Target, Sel1 repeat family protein from *Actinomadura montaniterrae*: MRLTESQRATVAGYGPHGRGLLGRAAAGDADALYRVAVLLGTDPARGEETVPLLIEAAAAGHPGALDLLDASPDGLDAQEAARHAHRLGDRAGRGRDRAGREVALVYYQAAVRGGRLDAAFAITEILQHADGPPGGGRPG
Starting design, a 77-residue minibinder: GITMKDILKIIKQIKQIFRKGASLDDLLEFLGEFFSDEVIEDFKNKLESNKDYQEDWADSVMDNEDLMDLIDDYLNA

Predicted starting complex, target first:
């Protein structure tokens, strides 16, 4: 899948996890395409551009992409994207290791950006258990 | 875009609403810097009318002085 420069910049802005997704999505990885669509779709101005990504992921049988297309066939609704981002954060954080928490923070921040403010609870839980700010001094 | 500091400010304001009875209007004004009217209205309606949503927020921001200290450290850094 070819992403635009703007799409690549947005996803890369989520840090190492986002950059890794770009490589996997270019290789046609259905889960990466789905995750890129979720991260882009939390911006309400970008819902329509997620459709080709979700179609490719759904064609490979990705259940999350199928669910999103069923809910928003003409373009991803930011609240729907935020709900999927929240679940991805929960999944990443389940292992309770540092790498999983760092990935979870990516998706919880995306969920908040899409208007799912209760994902902020999960951010506070991670910060309390991580003994301070995440690596790289991310106060903002 | 919204930053981690902005998210922590939102959490702090929500905690003040439940702990001190602070005005929701101040939080909604702050949210206006980052979110559309549609997002803010949905949040307001849930917070005012959905008991489970209210309890989830209250449980998360209930008396936790370590969380408040962490937020203050972030905001003052």
């Amino acid at each position: 899948m070819r992403l635009t420069e703007s799409q690549r910049a947005t996803v890369a802005g989520y840090g190492p996890h986002g950059r890794g997704l770009l490589g996997r999505a270019a290789a046609g990885d259905a889960d990466a395409l789905y995750r890129v669509a979720v991260l882009l779709g939390t911006d309400p101005a970008r819902g329509e551009e997620t459709v080709p990504l979700l179609i490719e992921a759904a064609a490979a049988g990705h259940p999350g992409a199928l669910d999103l297309l069923d809910a928003s066939p003409d373009g991803l609704d930011a609240q729907e994207a935020a709900r999927h981002a929240h679940r991805l954060g929960d999944r990443a954080g389940r292992g309770r290791d540092r790498a999983g928490r760092e990935v979870a923070l990516v998706y919880y921040q995306a969920a908040v950006r899409g208007g799912r403010l209760d994902a902020a609870f999960a951010i506070t839980e991670i910060l309390q258990h991580a003994d301070g700010p995440p690596g790289g001094g991310r106060p903002g | 875009g919204i930053t981690m500091k902005d998210i922590l400010k939102i959490i702090k304001q929500i905690k003040q609403i439940f702990r001190k009875g602070a005005s929701l209007d101040d939080l909604l004004e702050f949210l206006g810097e980052f979110f559309s009217d549609e997002v803010i209205e949905d949040f307001k309606n849930k917070l005012e009318s959905n008991k489970d949503y209210q309890e989830d927020w209250a449980d998360s921001v209930m008396d936790n002085e370590d969380l408040m200290d962490l937020i203050d450290d972030y905001l003052n850094a």
The outcomes reported here were judged from the interfaces of predicted structures, so structures and outcomes alike are computed rather than measured, and whether any of these designs really binds is unknown.

The first mutant combined two substitutions in helix 1 of the binder, M4W and I17V. Once M4W/I17V was introduced, the interaction between the binder and the target was predicted to strengthen, and this mutant replaced the starting design as the reference. M4 had rested against Q109 and I123 of the target. W4 kept both neighbors and also reached L105 and L127, whereas position 17 had no lasting contact with the target before or after. The larger aromatic surface of tryptophan probably suited this largely apolar patch, although the two substitutions were not separated and the share of I17V is unknown.

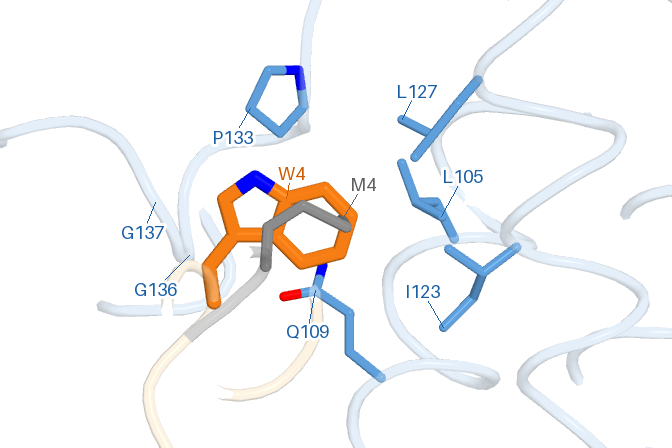
Close-up of M4W, with the old side chain in gray, the new one in orange and the target's residues, including L105, Q109, I123 and L127, in blue. Throughout, dashed lines are the polar contacts of just the one model drawn; a bond that most other predictions lack is treated as absent in the text.

The next mutant carried W4Y, at the same helix 1 position. The outcome of W4Y was a predicted loss of binding to the target, and the reference was retained. W4 had touched L105, Q109, I123 and L127 of the target; Y4 kept only Q109. Tyrosine is aromatic too, but it is smaller and carries a polar hydroxyl, so the loss plausibly reflects the apolar contact given up with the other three residues.

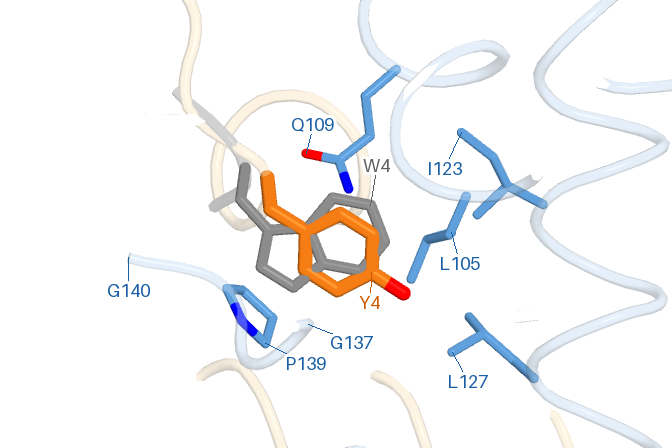
Close-up of W4Y, with target residues L105, Q109, I123 and L127 among those drawn.

W4D placed an acidic side chain at this position. Carrying W4D, the binder was predicted to be severely impaired in binding relative to the reference, which therefore stood. The tryptophan's contacts with L105, Q109, I123 and L127 had no counterpart that could be read, because the model no longer placed the mutant on the target with any confidence. The likely reason is that aspartate is short and charged, and offers nothing to apolar residues such as L105, I123 and L127.

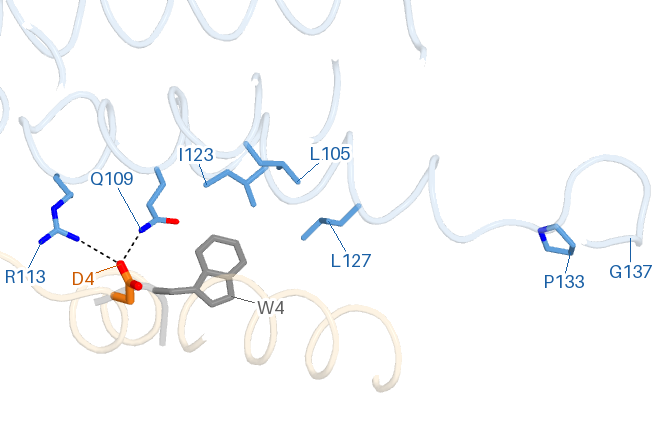
Close-up of W4D, with target residues L105, Q109, I123 and L127 among those drawn.

The substitution I10Y lay further along helix 1. Once I10Y was introduced, the predicted interaction between the binder and the target weakened greatly, and the mutant was not carried forward. In the reference, I10 made only a marginal contact with L117 of the target. With tyrosine there, no reliable arrangement of the complex was predicted. A bulkier side chain with a polar end may not have been tolerated at this spot, but the slight original contact does not by itself account for so large a loss.

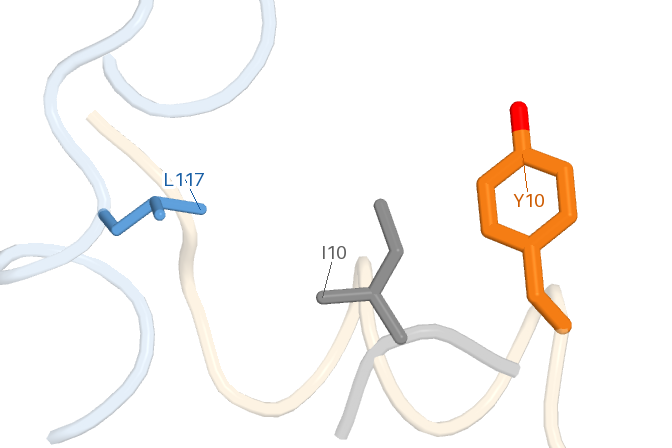
Close-up of I10Y, laid onto the earlier design's pose, with target residue L117 drawn.

I2L exchanged one aliphatic side chain for another of the same size, in the loop before helix 1. The outcome of I2L was a predicted loss of binding to the target, so the reference did not change. I2 had lain against R113 of the target, to which its backbone also hydrogen-bonded. L2 preserved both interactions and added a contact with V112. Elsewhere, W57 of the binder no longer touched L117. The local contacts therefore do not explain the result, and the loss at W57 is at most a partial clue.

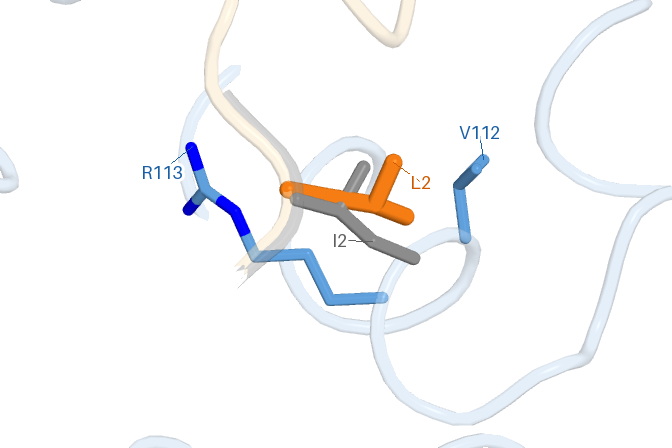
Close-up of I2L, with target residues V112 and R113 drawn.

Two substitutions were combined in the following mutant, L8F in helix 1 and N64L in helix 5. Carrying L8F/N64L, the binder was predicted to be far poorer in binding than the reference, which was kept. Both original residues sat at the margin of the interface, L8 just meeting L127 of the target and N64 just meeting Q128. The mutant had no dependable modelled placement, so its new contacts could not be compared. Both changes added apolar bulk, which may have been unwelcome at one or both sites, but the data do not show which.

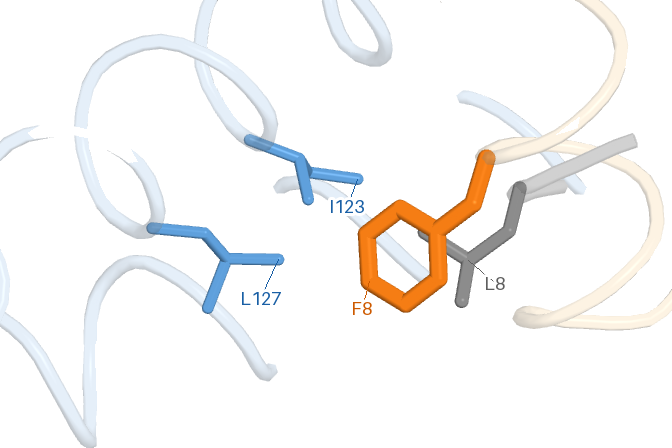
Close-up of L8F, with target residues I123 and L127 drawn.

Another double mutant joined I2Y, in the leading loop, with L8I, in helix 1. Once I2Y/L8I was introduced, the interaction between the binder and the target was predicted to weaken greatly, and the reference remained in place. I2 had met R113 of the target through both its side chain and its backbone, while L8 had only grazed L127. Neither contact could be followed into the mutant, whose position on the target was uncertain. Tyrosine is much larger than isoleucine and may have fitted poorly at position 2, but L8I was present as well and the two effects cannot be separated.

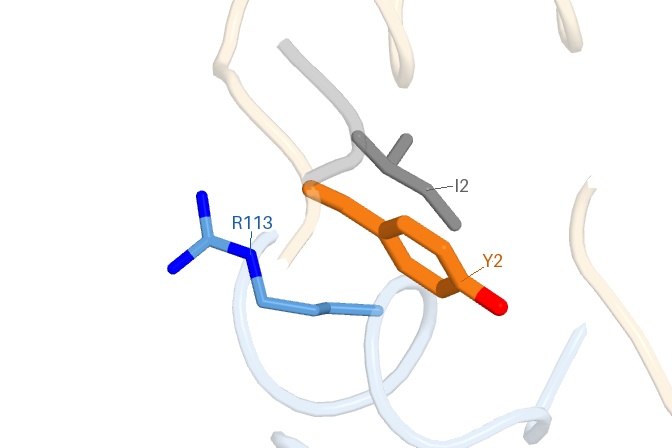
Close-up of I2Y, with target residue R113 drawn.

D56Y in helix 4 was paired with Y74A near the end of helix 5. The outcome of D56Y/Y74A was a predicted loss of binding to the target, and the mutant was set aside. D56 had rested against F121 of the target, and Y56 did the same. Position 74 showed no lasting contact in either model. The one recorded loss lay elsewhere, where W4 no longer reached L105. The contacts at the two substituted positions thus leave the result unexplained, and neither substitution can be singled out.

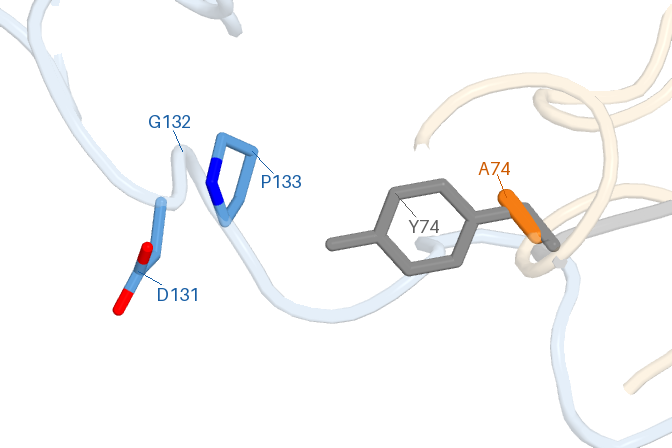
Close-up of Y74A, with target residues D131, G132 and P133 drawn.

The next mutant trimmed two hydrophobic side chains, through I7V in helix 1 and F43I in helix 3. Carrying I7V/F43I, the binder was predicted to be much impaired in binding relative to the reference, which was retained. I7 had lain against Q109 and V112 of the target, and F43 against L117. No trustworthy placement was predicted for the mutant. Both replacements are smaller, so lost apolar contact is a reasonable inference, though its division between the two positions is unknown.

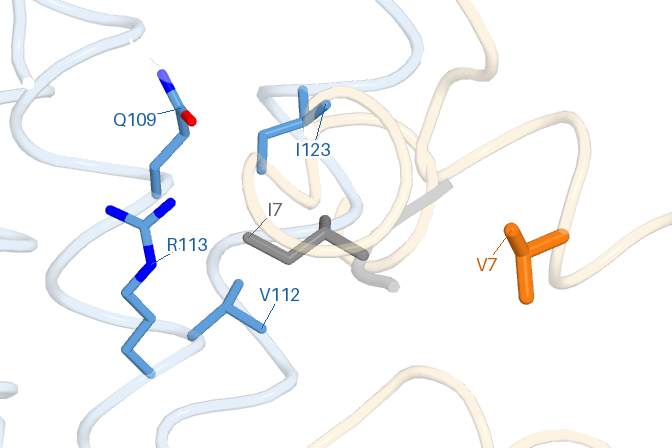
Close-up of I7V, laid onto the earlier design's pose, with target residues Q109, V112, R113 and I123 drawn.

L70F changed a leucine in helix 5 to phenylalanine. Once L70F was introduced, the predicted interaction between the binder and the target weakened, and the reference stood. Both L70 and F70 rested against L127 of the target, so the direct contact survived. W4, however, lost its contact with L105. The larger ring may have disturbed its surroundings slightly, but the contacts give no firm explanation.

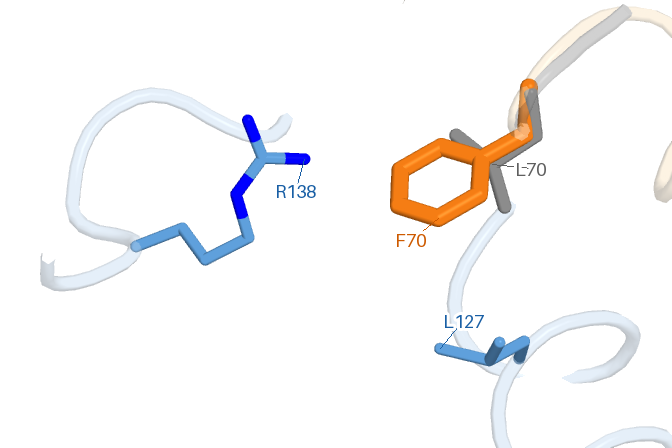
Close-up of L70F, with target residues L127 and R138 drawn.

F43Y returned to helix 3, this time as a single substitution. The outcome of F43Y was a predicted loss of binding to the target, and the mutant was not adopted. Phenylalanine and tyrosine both lay against L117 of the target, and no other contact was recorded as changed. The difference between them is a single hydroxyl group, and placing that polar group beside an apolar leucine is the probable cost.

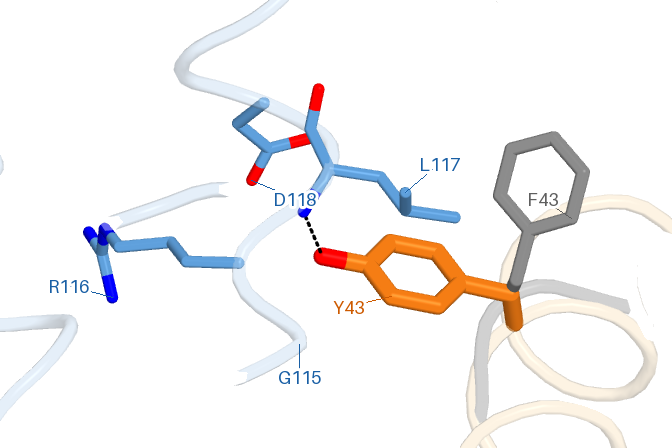
Close-up of F43Y, with target residues G115, R116, L117 and D118 drawn.

K46E reversed the charge of a side chain in helix 3. Carrying K46E, the binder was predicted to bind far less well than the reference, which was kept. K46 had formed a salt bridge with D118 of the target. In the mutant, no confident arrangement remained from which a replacement contact could be read. Glutamate carries the same negative charge as D118, so repulsion in place of attraction is the likely cause.

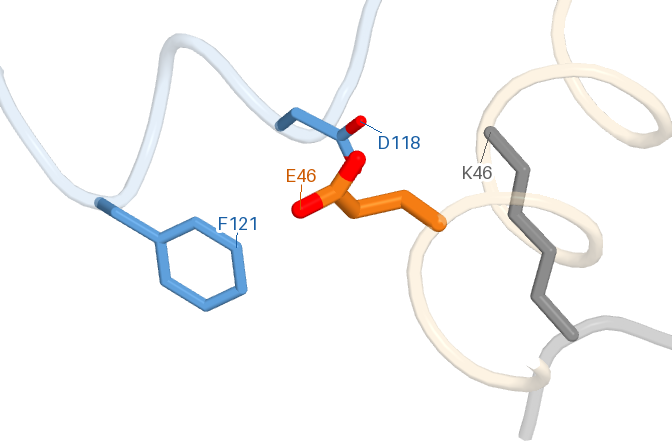
Close-up of K46E, laid onto the earlier design's pose, with target residues D118 and F121 drawn.

N64D was a single substitution at the start of helix 5. Once N64D was introduced, the interaction between the binder and the target was predicted to strengthen greatly, and this mutant became the new reference. N64 had made only a slight contact with Q128 of the target, and D64 made no lasting contact at all. The changes appeared elsewhere: W4 gained a hydrogen bond to Q109, I14 came to rest against F121, and L31 met L117. In exchange, Y53 lost its hydrogen bond and its packing contact with D118, and W57 lost L117. The improvement therefore did not come from a direct contact of the new side chain, and the model does not show why the aspartate brought it about.

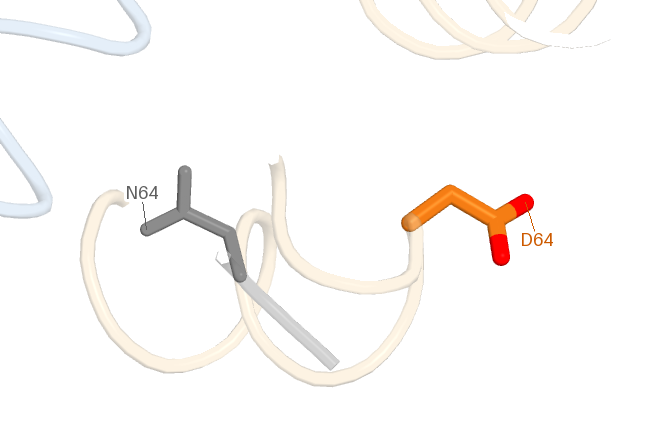
Close-up of N64D, with the old binder laid onto the new pose and no target residue close enough to be drawn.

F35Y altered an aromatic residue in the loop ahead of helix 3. The outcome of F35Y was a large predicted loss of binding to the target, and the N64D mutant remained the reference. F35 had been in contact with V112, G115 and L117 of the target. No reliable placement was obtained with tyrosine. The added hydroxyl would introduce polarity among mainly apolar neighbors, which is a plausible reason for the loss.

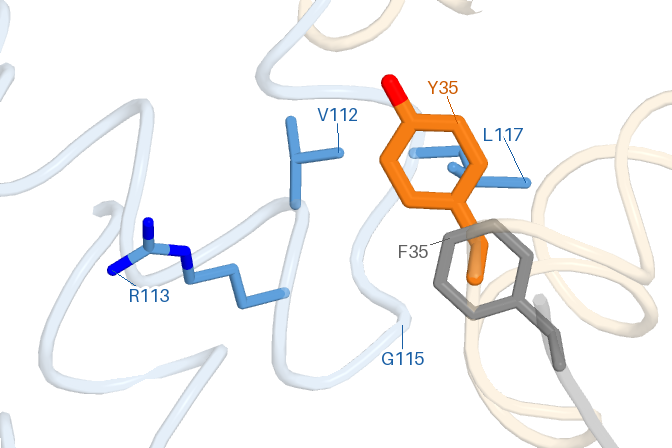
Close-up of F35Y, laid onto the earlier design's pose, with target residues V112, R113, G115 and L117 drawn.

I14M in helix 1 was combined with V39P in helix 3. Carrying I14M/V39P, the binder was predicted to be greatly impaired in binding relative to the reference, which was retained. I14 had rested against F121 of the target, and V39 against Q79 and G115. The mutant was not placed with confidence, so neither contact could be traced. Proline commonly disrupts helices, which makes V39P a likely contributor, but this mutant alone cannot exclude a cost from I14M.

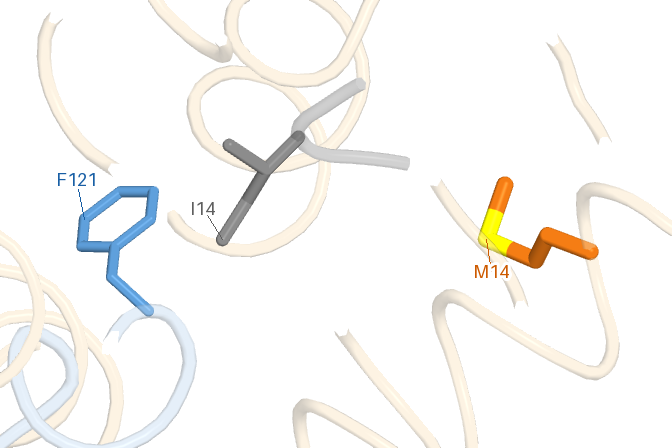
Close-up of I14M, laid onto the earlier design's pose, with target residue F121 drawn.

L67F introduced an aromatic ring in helix 5. Once L67F was introduced, the predicted interaction between the binder and the target weakened greatly, and the mutant was rejected. L67 had touched L127 and Q128 of the target; F67 touched T124 and Q128, and the whole binder shifted in the model. I11 gained contact with I123, Y53 a hydrogen bond to D118, and D56 contact with F121. W4 lost both L105 and its hydrogen bond to Q109, and I14 lost F121. The larger ring probably could not occupy the leucine's place without displacing the binder.

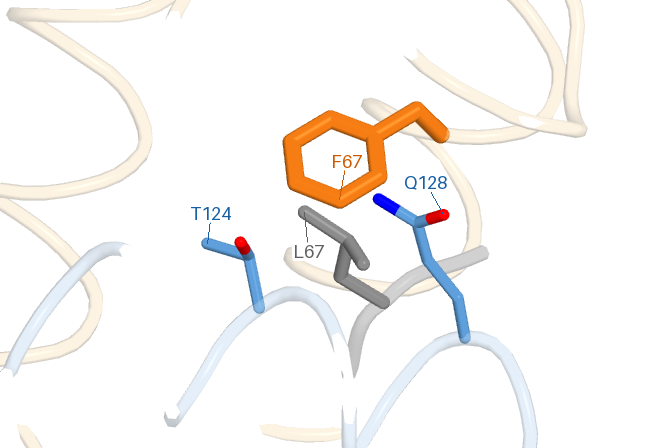
Close-up of L67F, with the old binder laid onto the new pose and target residues T124 and Q128 drawn.

I14D tested position 14 of helix 1 in isolation. The outcome of I14D was a large predicted loss of binding to the target, and the reference was unchanged. I14 had lain against F121 of the target, whereas the aspartate mutant had no dependable placement. A charged side chain is a poor partner for the apolar ring of F121, which probably accounts for the result.

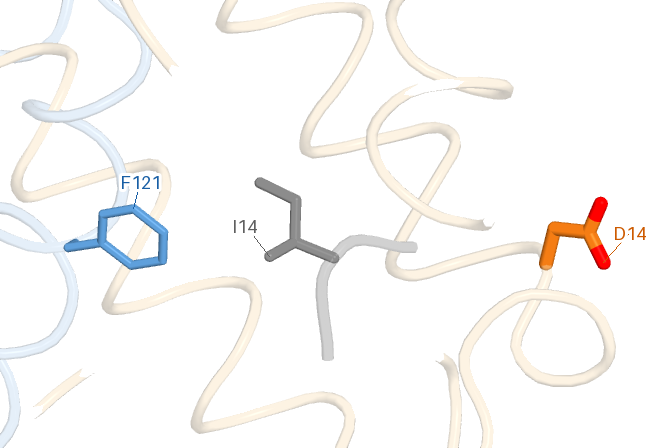
Close-up of I14D, laid onto the earlier design's pose, with target residue F121 drawn.

Q54M replaced a polar side chain in helix 4 with a hydrophobic one. Carrying Q54M, the binder was predicted to be improved in binding relative to the reference, and it took over that role. Q54 had made no lasting contact with the target, while M54 rested against F121. K46 also gained a packing contact with D118. The flexible, apolar methionine probably suited the aromatic surface of F121 better than glutamine did.

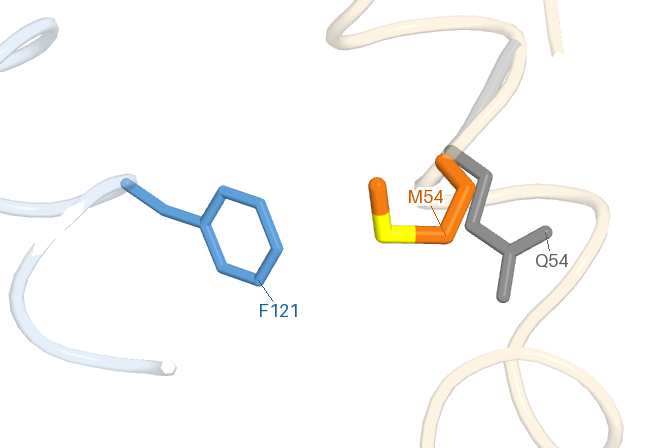
Close-up of Q54M, with target residue F121 drawn.

The best design overall was this Q54M mutant, which carried M4W/I17V/N64D/Q54M relative to the starting design and was predicted to bind far better than it.
Final design: GITWKDILKIIKQIKQVFRKGASLDDLLEFLGEFFSDEVIEDFKNKLESNKDYMEDWADSVMDDEDLMDLIDDYLNA

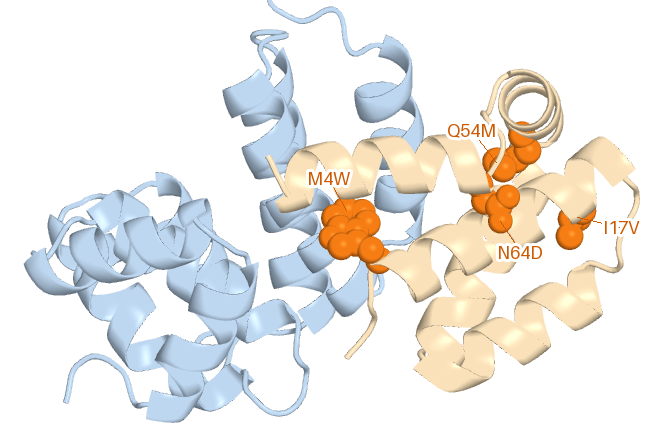
The whole final complex, with the target in pale blue, the binder in pale orange and the side chains that differ from the start shown as orange spheres.

The predictions favor a binder that presents a broad hydrophobic face to this target, edged by a few well-placed polar and charged groups. In helix 1, position 4 favored tryptophan over tyrosine and, more strongly, over aspartate; in the final model W4 met L105, Q109 and I123 and hydrogen-bonded to Q109. I7 and I11 extended this face, and I14 met F121, where an acidic side chain was strongly disfavored. At position 2, isoleucine was preferred even to leucine.

Around L117, phenylalanine was favored at positions 35 and 43, and adding a hydroxyl at either was predicted to be costly. In helix 5, leucine was favored over phenylalanine at positions 67 and 70, near L127, so a larger aromatic ring was not a general improvement. A hydrophobic side chain at position 54 was favored where it could reach F121.

Charge mattered at particular points. Position 46 called for a positive side chain opposite D118, and a negative one there should be avoided. In the final model, D73 formed a salt bridge with R98, and Y74 hydrogen-bonded to R101, though D73 was never varied and Y74 was changed only together with D56. Aspartate at position 64 was strongly favored over asparagine without a direct contact to explain it.

Some lessons remain tentative because substitutions were made together: the value of I17V, the separate costs of I7V and F43I, and the blame for the failures of L8F/N64L, I2Y/L8I and I14M/V39P. Proline within helix 3 is nonetheless best avoided on general grounds. Overall, the predictions favor keeping the apolar contacts with L105, V112, L117, F121, I123 and L127 well filled, and keeping stray polar groups, acidic side chains and oversized rings out of them.